User: The site on this target includes a tyrosine at the very end of the chain, along with an exposed loop lysine and a helix bearing both aromatic and basic side chains. The target is UPF0235 protein KDD68_10000 from a Bdellovibrionales bacterium, possibly one domain of it, and the binder is a nanobody.

Target sequence: MSLKKSYLNFVKGELRLSLYVQPNASKTSFAGEFDGALKLKVHAPPVEGKANEEIIRFLAKYLGIPKSRITIDKGSASRKKLVVIGGDGLEGIAGKLQLY

Starting nanobody: QVQLQESGGGLVQAGGSLTLSCAVSGLRASYVDMGWFRQAPGKEREFVAAIIAIDGSTYYTDSVKGRFTISRDNAKNTVFLQMNSLKPEDTAVYYCAARPPILDDSGSDLEDYKYWGQGTQVTVSS

Here is the predicted structure of the unmutated complex.
């Protein structure tokens, strides 16, 4: 499967997802593309641990995978987060993340 | 670009059945939350049914529970509303709609939906 979105890349056998995170939202949902990233509204306060927990919970449920396969890189800028997804079936997972 | 195109509306007698179809293009219907809404003359558009991307759960407004079924055919990229035991109060324009997946939500909030079809008329005579 070819990746058609700039916010998705396969690197070193892992799927990397660039998110632009908007905390304090009333609901957690995808909200289109912004500045080369996939925008995610997050129903959590702008406290890093809380927002990251909600991001991982959302992605795990949407993708149908364990939370342990999802890691957020803490070296990213505060608005942008890099999500790393490991394990099997990454092409199918990438397909679900190429919304719109 | 995303397009939603409803079909299958028409005139039916009370107690009858109709199946509405919503052909989806520009996105995969299985990757988003899909809903049916309806609007009777002089009234606000109201929620009818939703099918949720995250787990395939379905939700219905109370007045249609047990009579209407929302479903999705992923191969055809089409969403359906099976309407049985139709009543005159079901008379309305029916709209197919799509929204990004939302966690922990039944799909009933009209303001969450970004893409809308043009509607198909369902008329139920007594």
């Amino acid at each position: 499967m070819s990746l058609k979105k700039s916010y998705l890349n396969f690197v070193k056998g892992e799927l990397r997802l660039s998110l632009y995170v908007q905390p304090n939202a009333s609901k957690t949902s995808f909200a289109g593309e912004f500045d080369g990233a996939l925008k995610l509204k997050v129903h959590a306060p702008p406290v890093e641990g809380k927002a990251n927990e909600e991001i991982i919970r959302f992605l795990a449920k949407y993708l149908g995978i364990p939370k342990s396969r999802i890691t957020i890189d803490k070296g990213s800028a505060s608005r942008k987060k890099l999500v790393v997804i490991g394990g099997d079936g990454l092409e199918g997972i990438a397909g679900k993340l190429q919304l719109y | 670009q995303v397009q939603l195109q409803e079909s299958g509306g028409g005139l039916v007698q009370a107690g009858g059945s109709l199946t509405l179809s919503c052909a989806v293009s520009g996105l995969r219907a299985s990757y988003v939350d899909m809903g049916w809404f309806r609007q009777a003359p002089g009234k606000e558009r109201e929620f009818v049914a939703a099918i949720i991307a995250i787990d395939g759960s379905t939700y219905y407004t109370d007045s249609v529970k047990g009579r209407f079924t929302i479903s999705r055919d992923n191969a055809k990229n089409t969403v359906f509303l099976q309407m049985n035991s139709l009543k005159p109060e079901d008379t309305a324009v029916y709209y197919c709609a799509a929204r990004p997946p939302i966690l922990d939500d039944s799909g009933s909030d009209l303001e969450d939906y970004k893409y809308w079809g043009q509607g198909t008329q369902v008329t139920v005579s007594s």

How should I read the results?

Expert: Every structure and binding outcome here is a computed prediction, untested by experiment. Each round is compared with the parent, the best design so far. Numbering runs sequentially along each chain, not by an antibody scheme, and swaps always refer to the nanobody.

User: What does I102Q+D104Q do in CDR3?

Expert: Predicted affinity falls sharply. In the parent, I102 lies against target K27 and S29, while D104 forms salt bridges with target R57 and K61. The glutamines remove a hydrophobic side chain and a negative charge together, and the complex can no longer be modelled reliably. Either swap could be responsible.

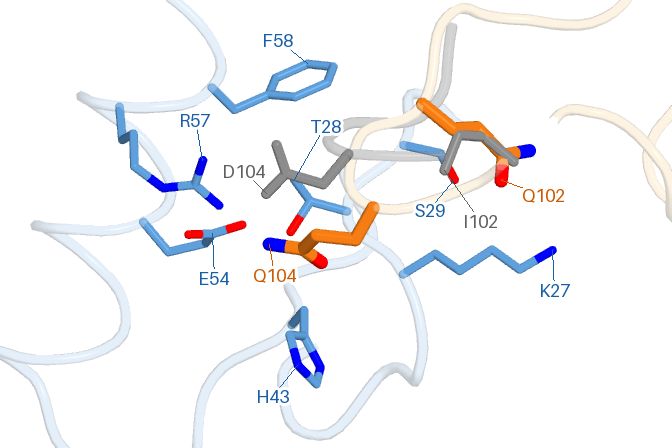
I102Q+D104Q near target K27, S29 and R57, with old side chains gray, new ones orange and target residues blue. In every panel, a dashed line is a polar contact in that particular model; the description keeps to bonds found in a majority of the models.

User: And D55G, in CDR2?

Expert: It is predicted to bind more tightly and becomes the parent. Neither aspartate nor glycine keeps a steady hold on the target, so contacts don't explain this. Glycine may let the loop settle more comfortably beside the binder's I54.

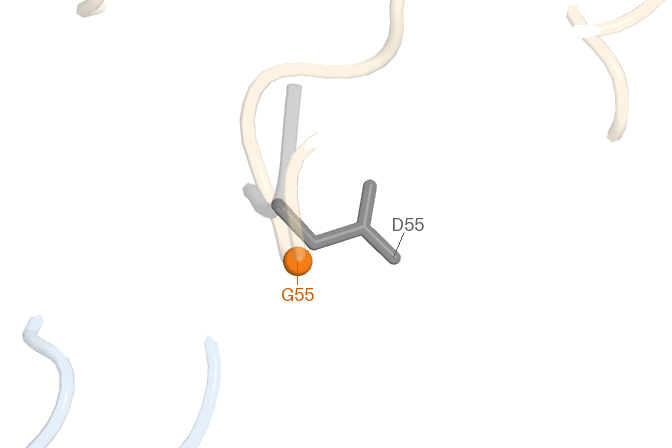
D55G, with no target residue near enough to draw.

User: What about I54L+D105F, spanning CDR2 and CDR3?

Expert: That brings a large predicted loss. I54 nestles against target F58, K61 and Y62, and D105 pairs with the charge of target K27. Leucine branches differently, and phenylalanine cannot form a salt bridge. No dependable binding arrangement emerges, and the two effects can't be separated.

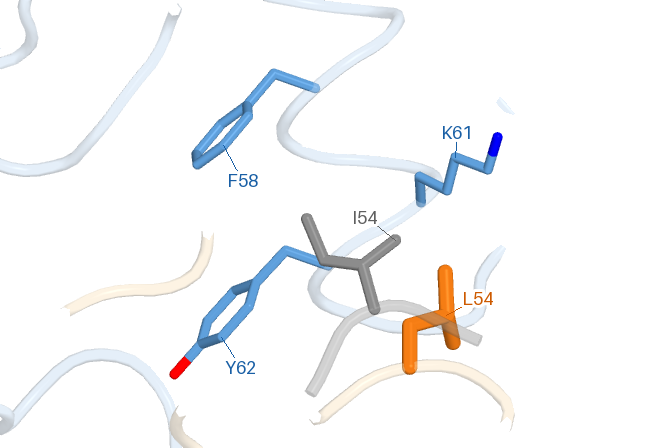
I54L beside target F58, K61 and Y62.

User: How does L27Q fare in CDR1?

Expert: Predicted affinity rises, and the swap is kept. Leucine rests against the target's terminal Y100, whereas glutamine hydrogen-bonds to its backbone. An exposed chain end plausibly suits a polar partner. The binder's P100 also gains contact with target F30.

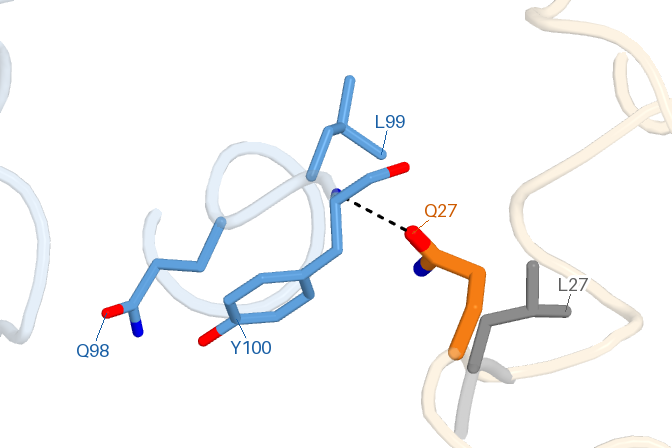
L27Q beside target Q98, L99 and Y100.

User: What happens with Y31W+P101K?

Expert: The design is predicted to bind far more weakly, with no trustworthy placement on the target. In CDR1, Y31 has a backbone hydrogen bond with target Y62 and leans on G95 and K96. In CDR3, P101 sits against target F30 and Y62. A bulkier ring or a charge among those aromatics might disrupt the fit, but neither is tested alone.

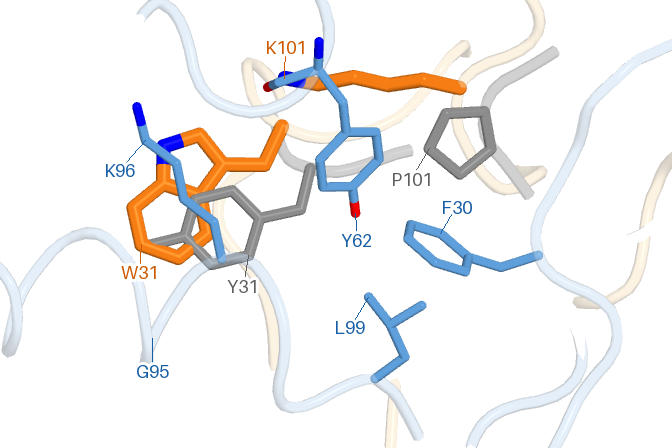
Y31W+P101K among target F30, Y62, G95, K96 and L99.

User: And Q27E+D105E?

Expert: Predicted affinity decreases steeply, and the docking becomes uncertain. Glutamate at binder position 27 lacks the amide hydrogens glutamine can offer the backbone of target Y100. At 105 it keeps the charge that pairs with target K27 but lengthens the reach. Both look conservative, and either could be at fault.

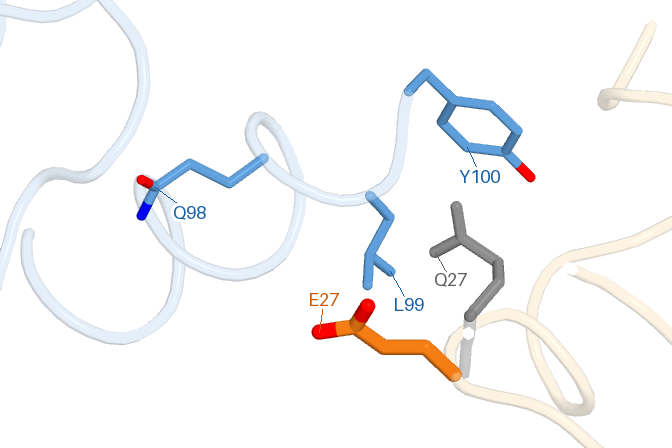
Q27E near target Q98, L99 and Y100.

User: What comes of V32I+I52L, in CDR1 and CDR2?

Expert: A predicted gain, so both enter the parent. Neither original residue has a stable target contact; afterward, I32 just grazes target L99 and L52 still has none. However, the binder's Q27 now rests on target L99, and its A53 on target Y62. The pair may subtly reposition the loops, though neither swap can take the credit alone.

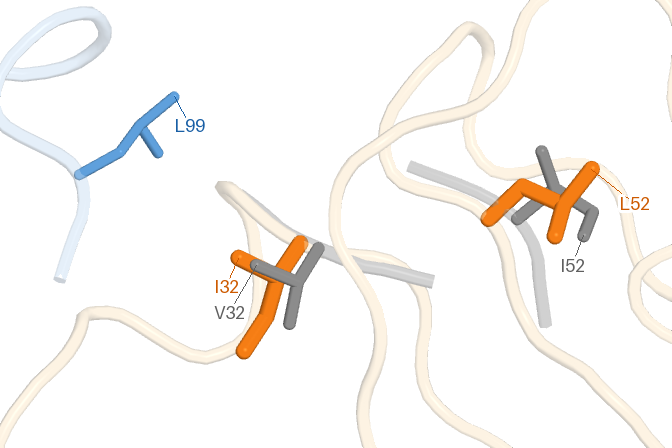
V32I+I52L, with target L99.

User: What about Y115S, at the end of CDR3?

Expert: Predicted affinity is about the same, so the parent stays. Y115 hydrogen-bonds to the backbone of target Y100. Serine gives that up, and the framework's V2 also loses touch with Y100. Both contacts seem dispensable here.

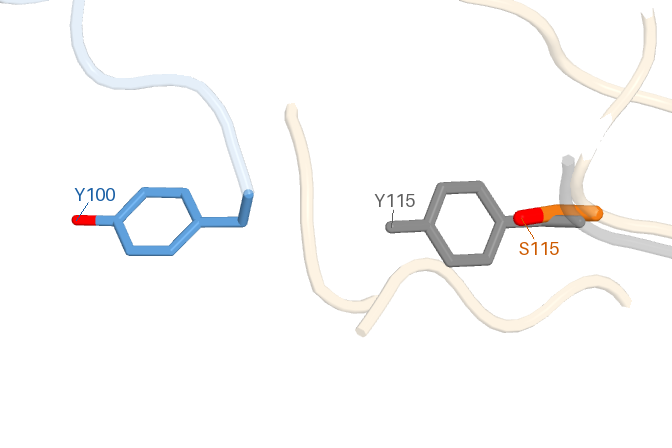
Y115S beside target Y100.

User: And G26F, in CDR1?

Expert: Predicted binding hardly moves, and the swap is not kept. Like glycine, phenylalanine only brushes target Y100, so the added ring finds little to grip. The binder's V2 and Y115 lose their Y100 contacts, again without evident cost.

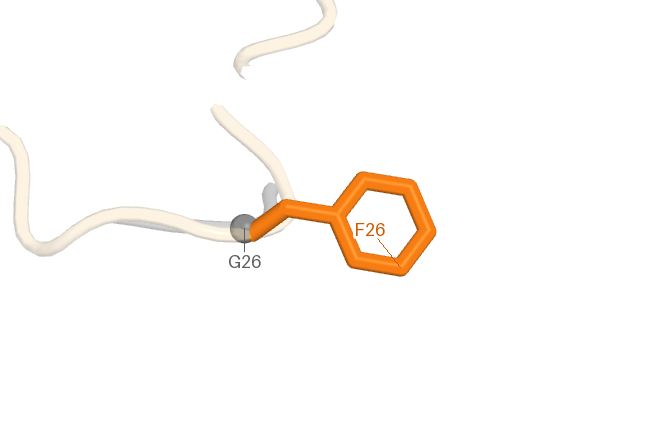
G26F, with no target residue within drawing range.

User: What does S106D do in CDR3?

Expert: It leaves predicted affinity essentially level, and the parent stands. Neither residue engages the target consistently. The site has several basic side chains, but this extra negative charge finds no partner among them.

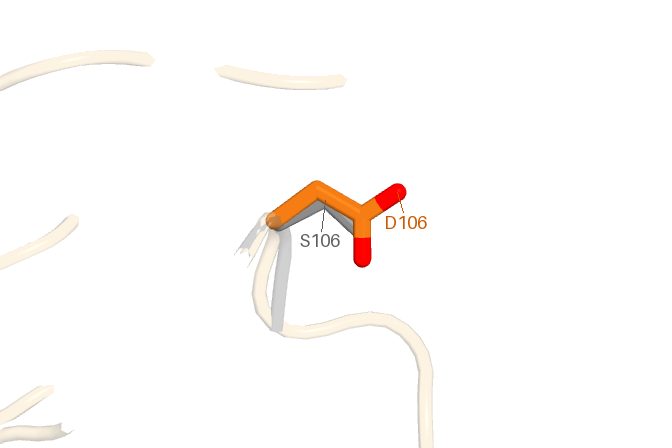
S106D, with no target residue close enough to show.

User: How about L103G, in the same loop?

Expert: Predicted affinity drops a long way. L103 makes a backbone-to-backbone hydrogen bond with target T28, and its side chain fits among target T28, R57, F58 and K61. Glycine retains the bond but none of the packing, and the binder's A53 leaves target Y62. A salt bridge gained between D104 and target K61 doesn't compensate, which suggests the leucine side chain is an anchor.

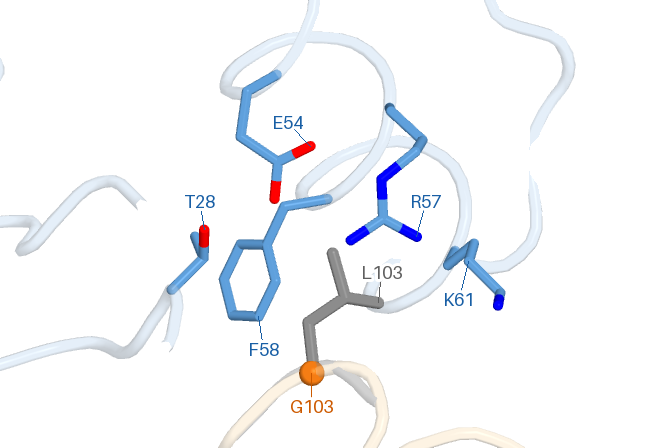
L103G among target T28, E54, R57, F58 and K61.

User: What happens with Q27N+I54D?

Expert: This pair is predicted to bind much more weakly. The shorter N27 loses the hydrogen bond to target Y100 and only skims it and L99. D54 gives up the fit against target F58 and Y62, scarcely reaching K61. Elsewhere, L103 comes away from target T28 and V2 from Y100, although D104 gains a salt bridge with K61. With two patches disturbed, the blame can't be divided.

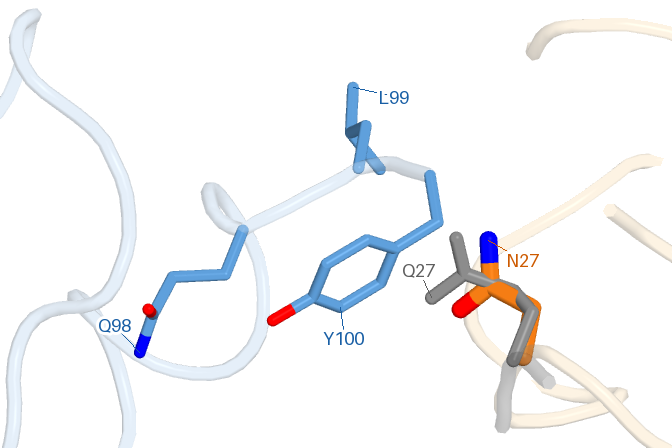
Q27N near target Q98, L99 and Y100.

User: And P100S, in CDR3?

Expert: There is no real change in predicted affinity, and the parent is retained. Serine lies against target F30 as proline does, so this contact apparently doesn't need proline's rigid ring.

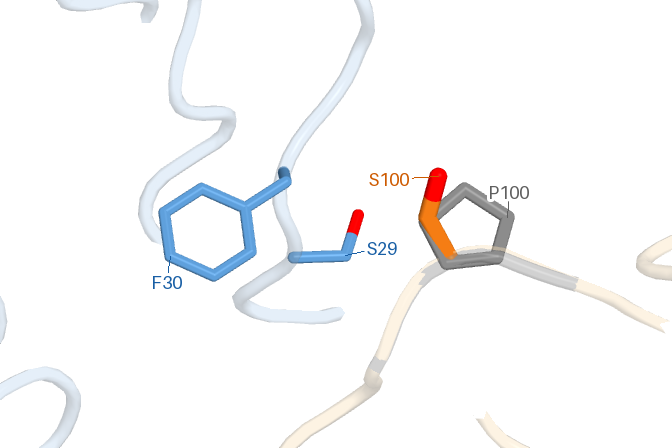
P100S beside target S29 and F30.

User: What about D109S, further along that loop?

Expert: Predicted affinity holds roughly steady, leaving the parent in place. Serine loses the salt bridge with target K27 and makes only a glancing contact, while V2 slips off target Y100. The binder's D105 and D112 also pair with that lysine, which may make D109 redundant.

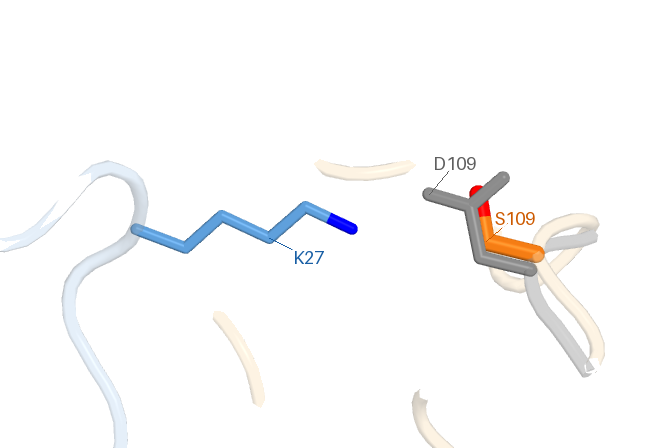
D109S beside target K27.

User: How does P100K compare?

Expert: It is predicted to bind about as tightly as the parent and is not adopted. Lysine preserves proline's contact with target F30 and adds a hydrogen bond to the backbone of target Y100. An exposed bond may be worth little when water can do the same job.

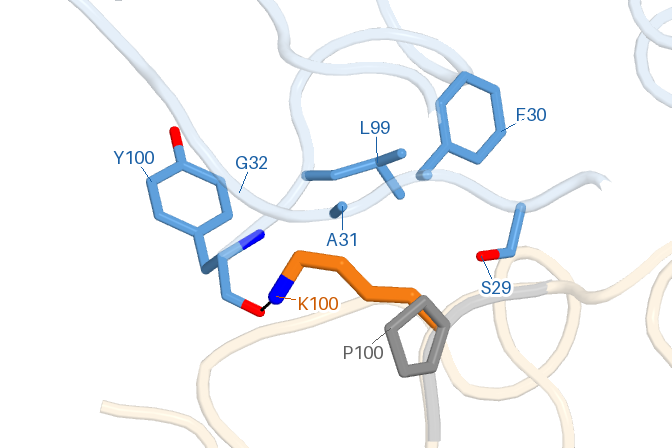
P100K near target S29, F30, L99 and Y100.

User: And L103N?

Expert: The predicted loss is large. Asparagine keeps the backbone bond to target T28 and still meets F58, but loses leucine's packing with T28, R57 and K61. D104 again picks up target K61, to no avail. Since asparagine is close to leucine in size, this result and the glycine one suggest the spot needs hydrophobic bulk.

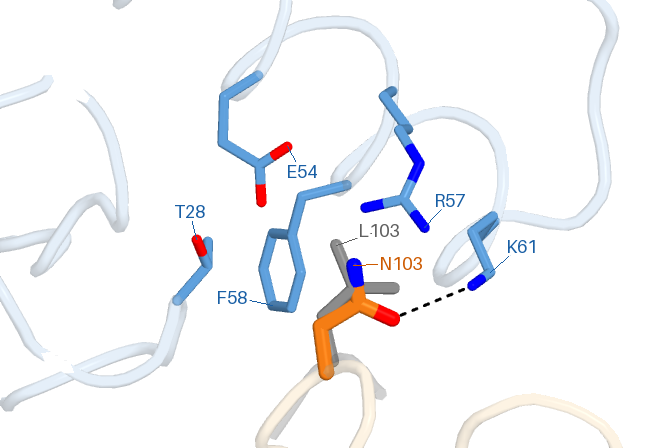
L103N among target T28, E54, R57, F58 and K61.

User: What does I54V do in CDR2?

Expert: Predicted affinity decreases. Valine, one carbon smaller, still touches target K61 and Y62 but no longer reaches F58, and the binder's L103 loses its packing on target T28. Isoleucine's extra carbon probably completes the hydrophobic cluster around F58.

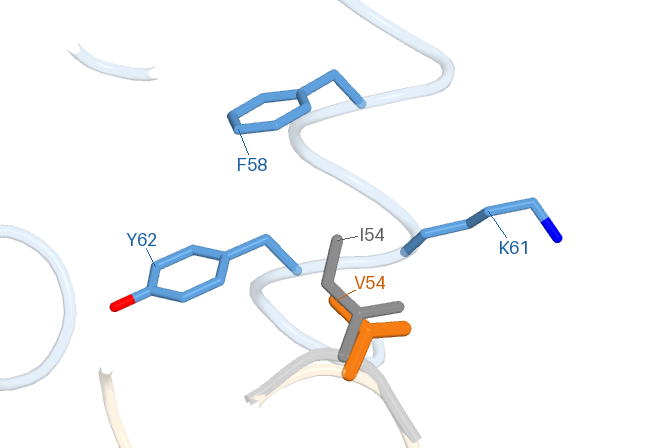
I54V beside target F58, K61 and Y62.

User: What about P101V, in CDR3?

Expert: Predicted affinity is much the same, so the parent remains. Proline has a backbone hydrogen bond with target S29 and sits on F30 and Y62. Valine bonds to the backbone of F30 instead, keeps both aromatic contacts and adds F58, while the binder's A53 loses Y62. Either compact, nonpolar residue seems to suit this patch.

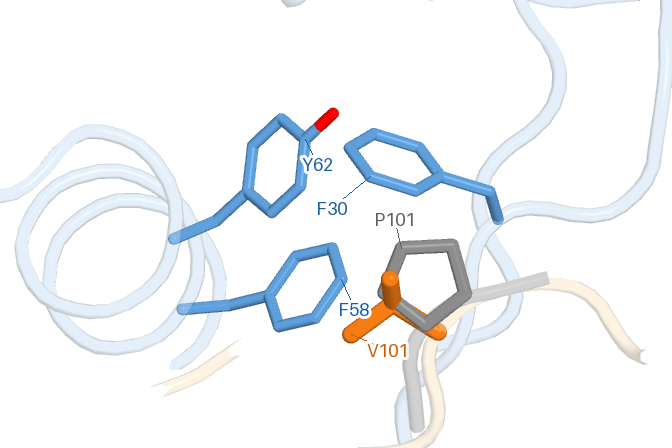
P101V against target F30, F58 and Y62.

User: And Q27S, in CDR1?

Expert: It is predicted to bind more weakly. Serine keeps neither glutamine's packing on target L99 nor its hydrogen bond to Y100. The binder's V2 and Y115 also let go of Y100, and its P100 leaves target F30. Polarity alone seems insufficient; the side chain probably needs glutamine's reach too.

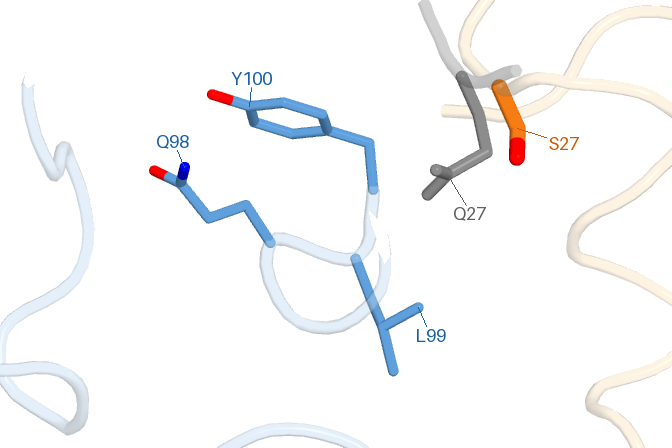
Q27S near target Q98, L99 and Y100.

User: Which design comes out best overall?

Expert: The one carrying L27Q+V32I+I52L+D55G. It is predicted to bind far more tightly than the starting nanobody, and its interface is modelled with confidence.

Final sequence: QVQLQESGGGLVQAGGSLTLSCAVSGQRASYIDMGWFRQAPGKEREFVAAILAIGGSTYYTDSVKGRFTISRDNAKNTVFLQMNSLKPEDTAVYYCAARPPILDDSGSDLEDYKYWGQGTQVTVSS

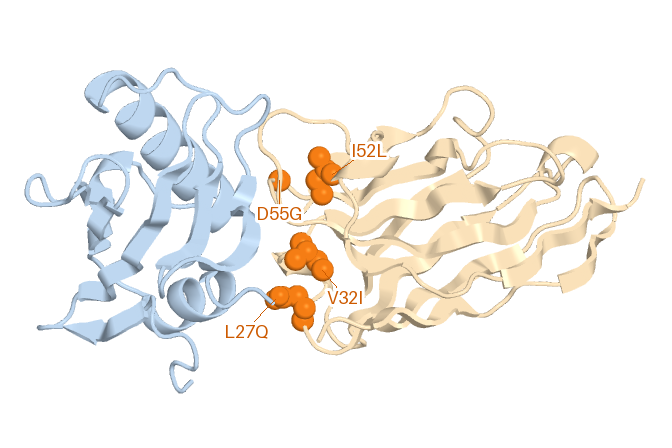
The whole final complex, with the target pale blue, the binder pale orange and side chains that differ from the start as orange spheres.

User: So what does this target want from a binder?

Expert: The predictions favor hydrophobic side chains around target F58 and Y62: leucine at binder position 103, with its backbone bonded to target T28, isoleucine at 54, and proline or valine at 101. At the target's chain end, they favor glutamine at binder position 27, long and polar enough to bond to the backbone of Y100. Away from the main contacts, they favor G55 and the I32 and L52 pair, perhaps for loop shape.

Binder aspartates complement target K27 and R57, although D109 can be spared. Y31, I102, D104 and D105 are prudent to keep, with the caveat that each is changed only alongside another swap. Binder positions 26, 100, 106 and 115 tolerate the replacements tried, without predicted benefit.

The changes to avoid are stripping the side chain from 103 or making it polar, and shortening 54 or 27. In these models, an extra salt bridge or hydrogen bond does not make up for lost hydrophobic packing around target F58.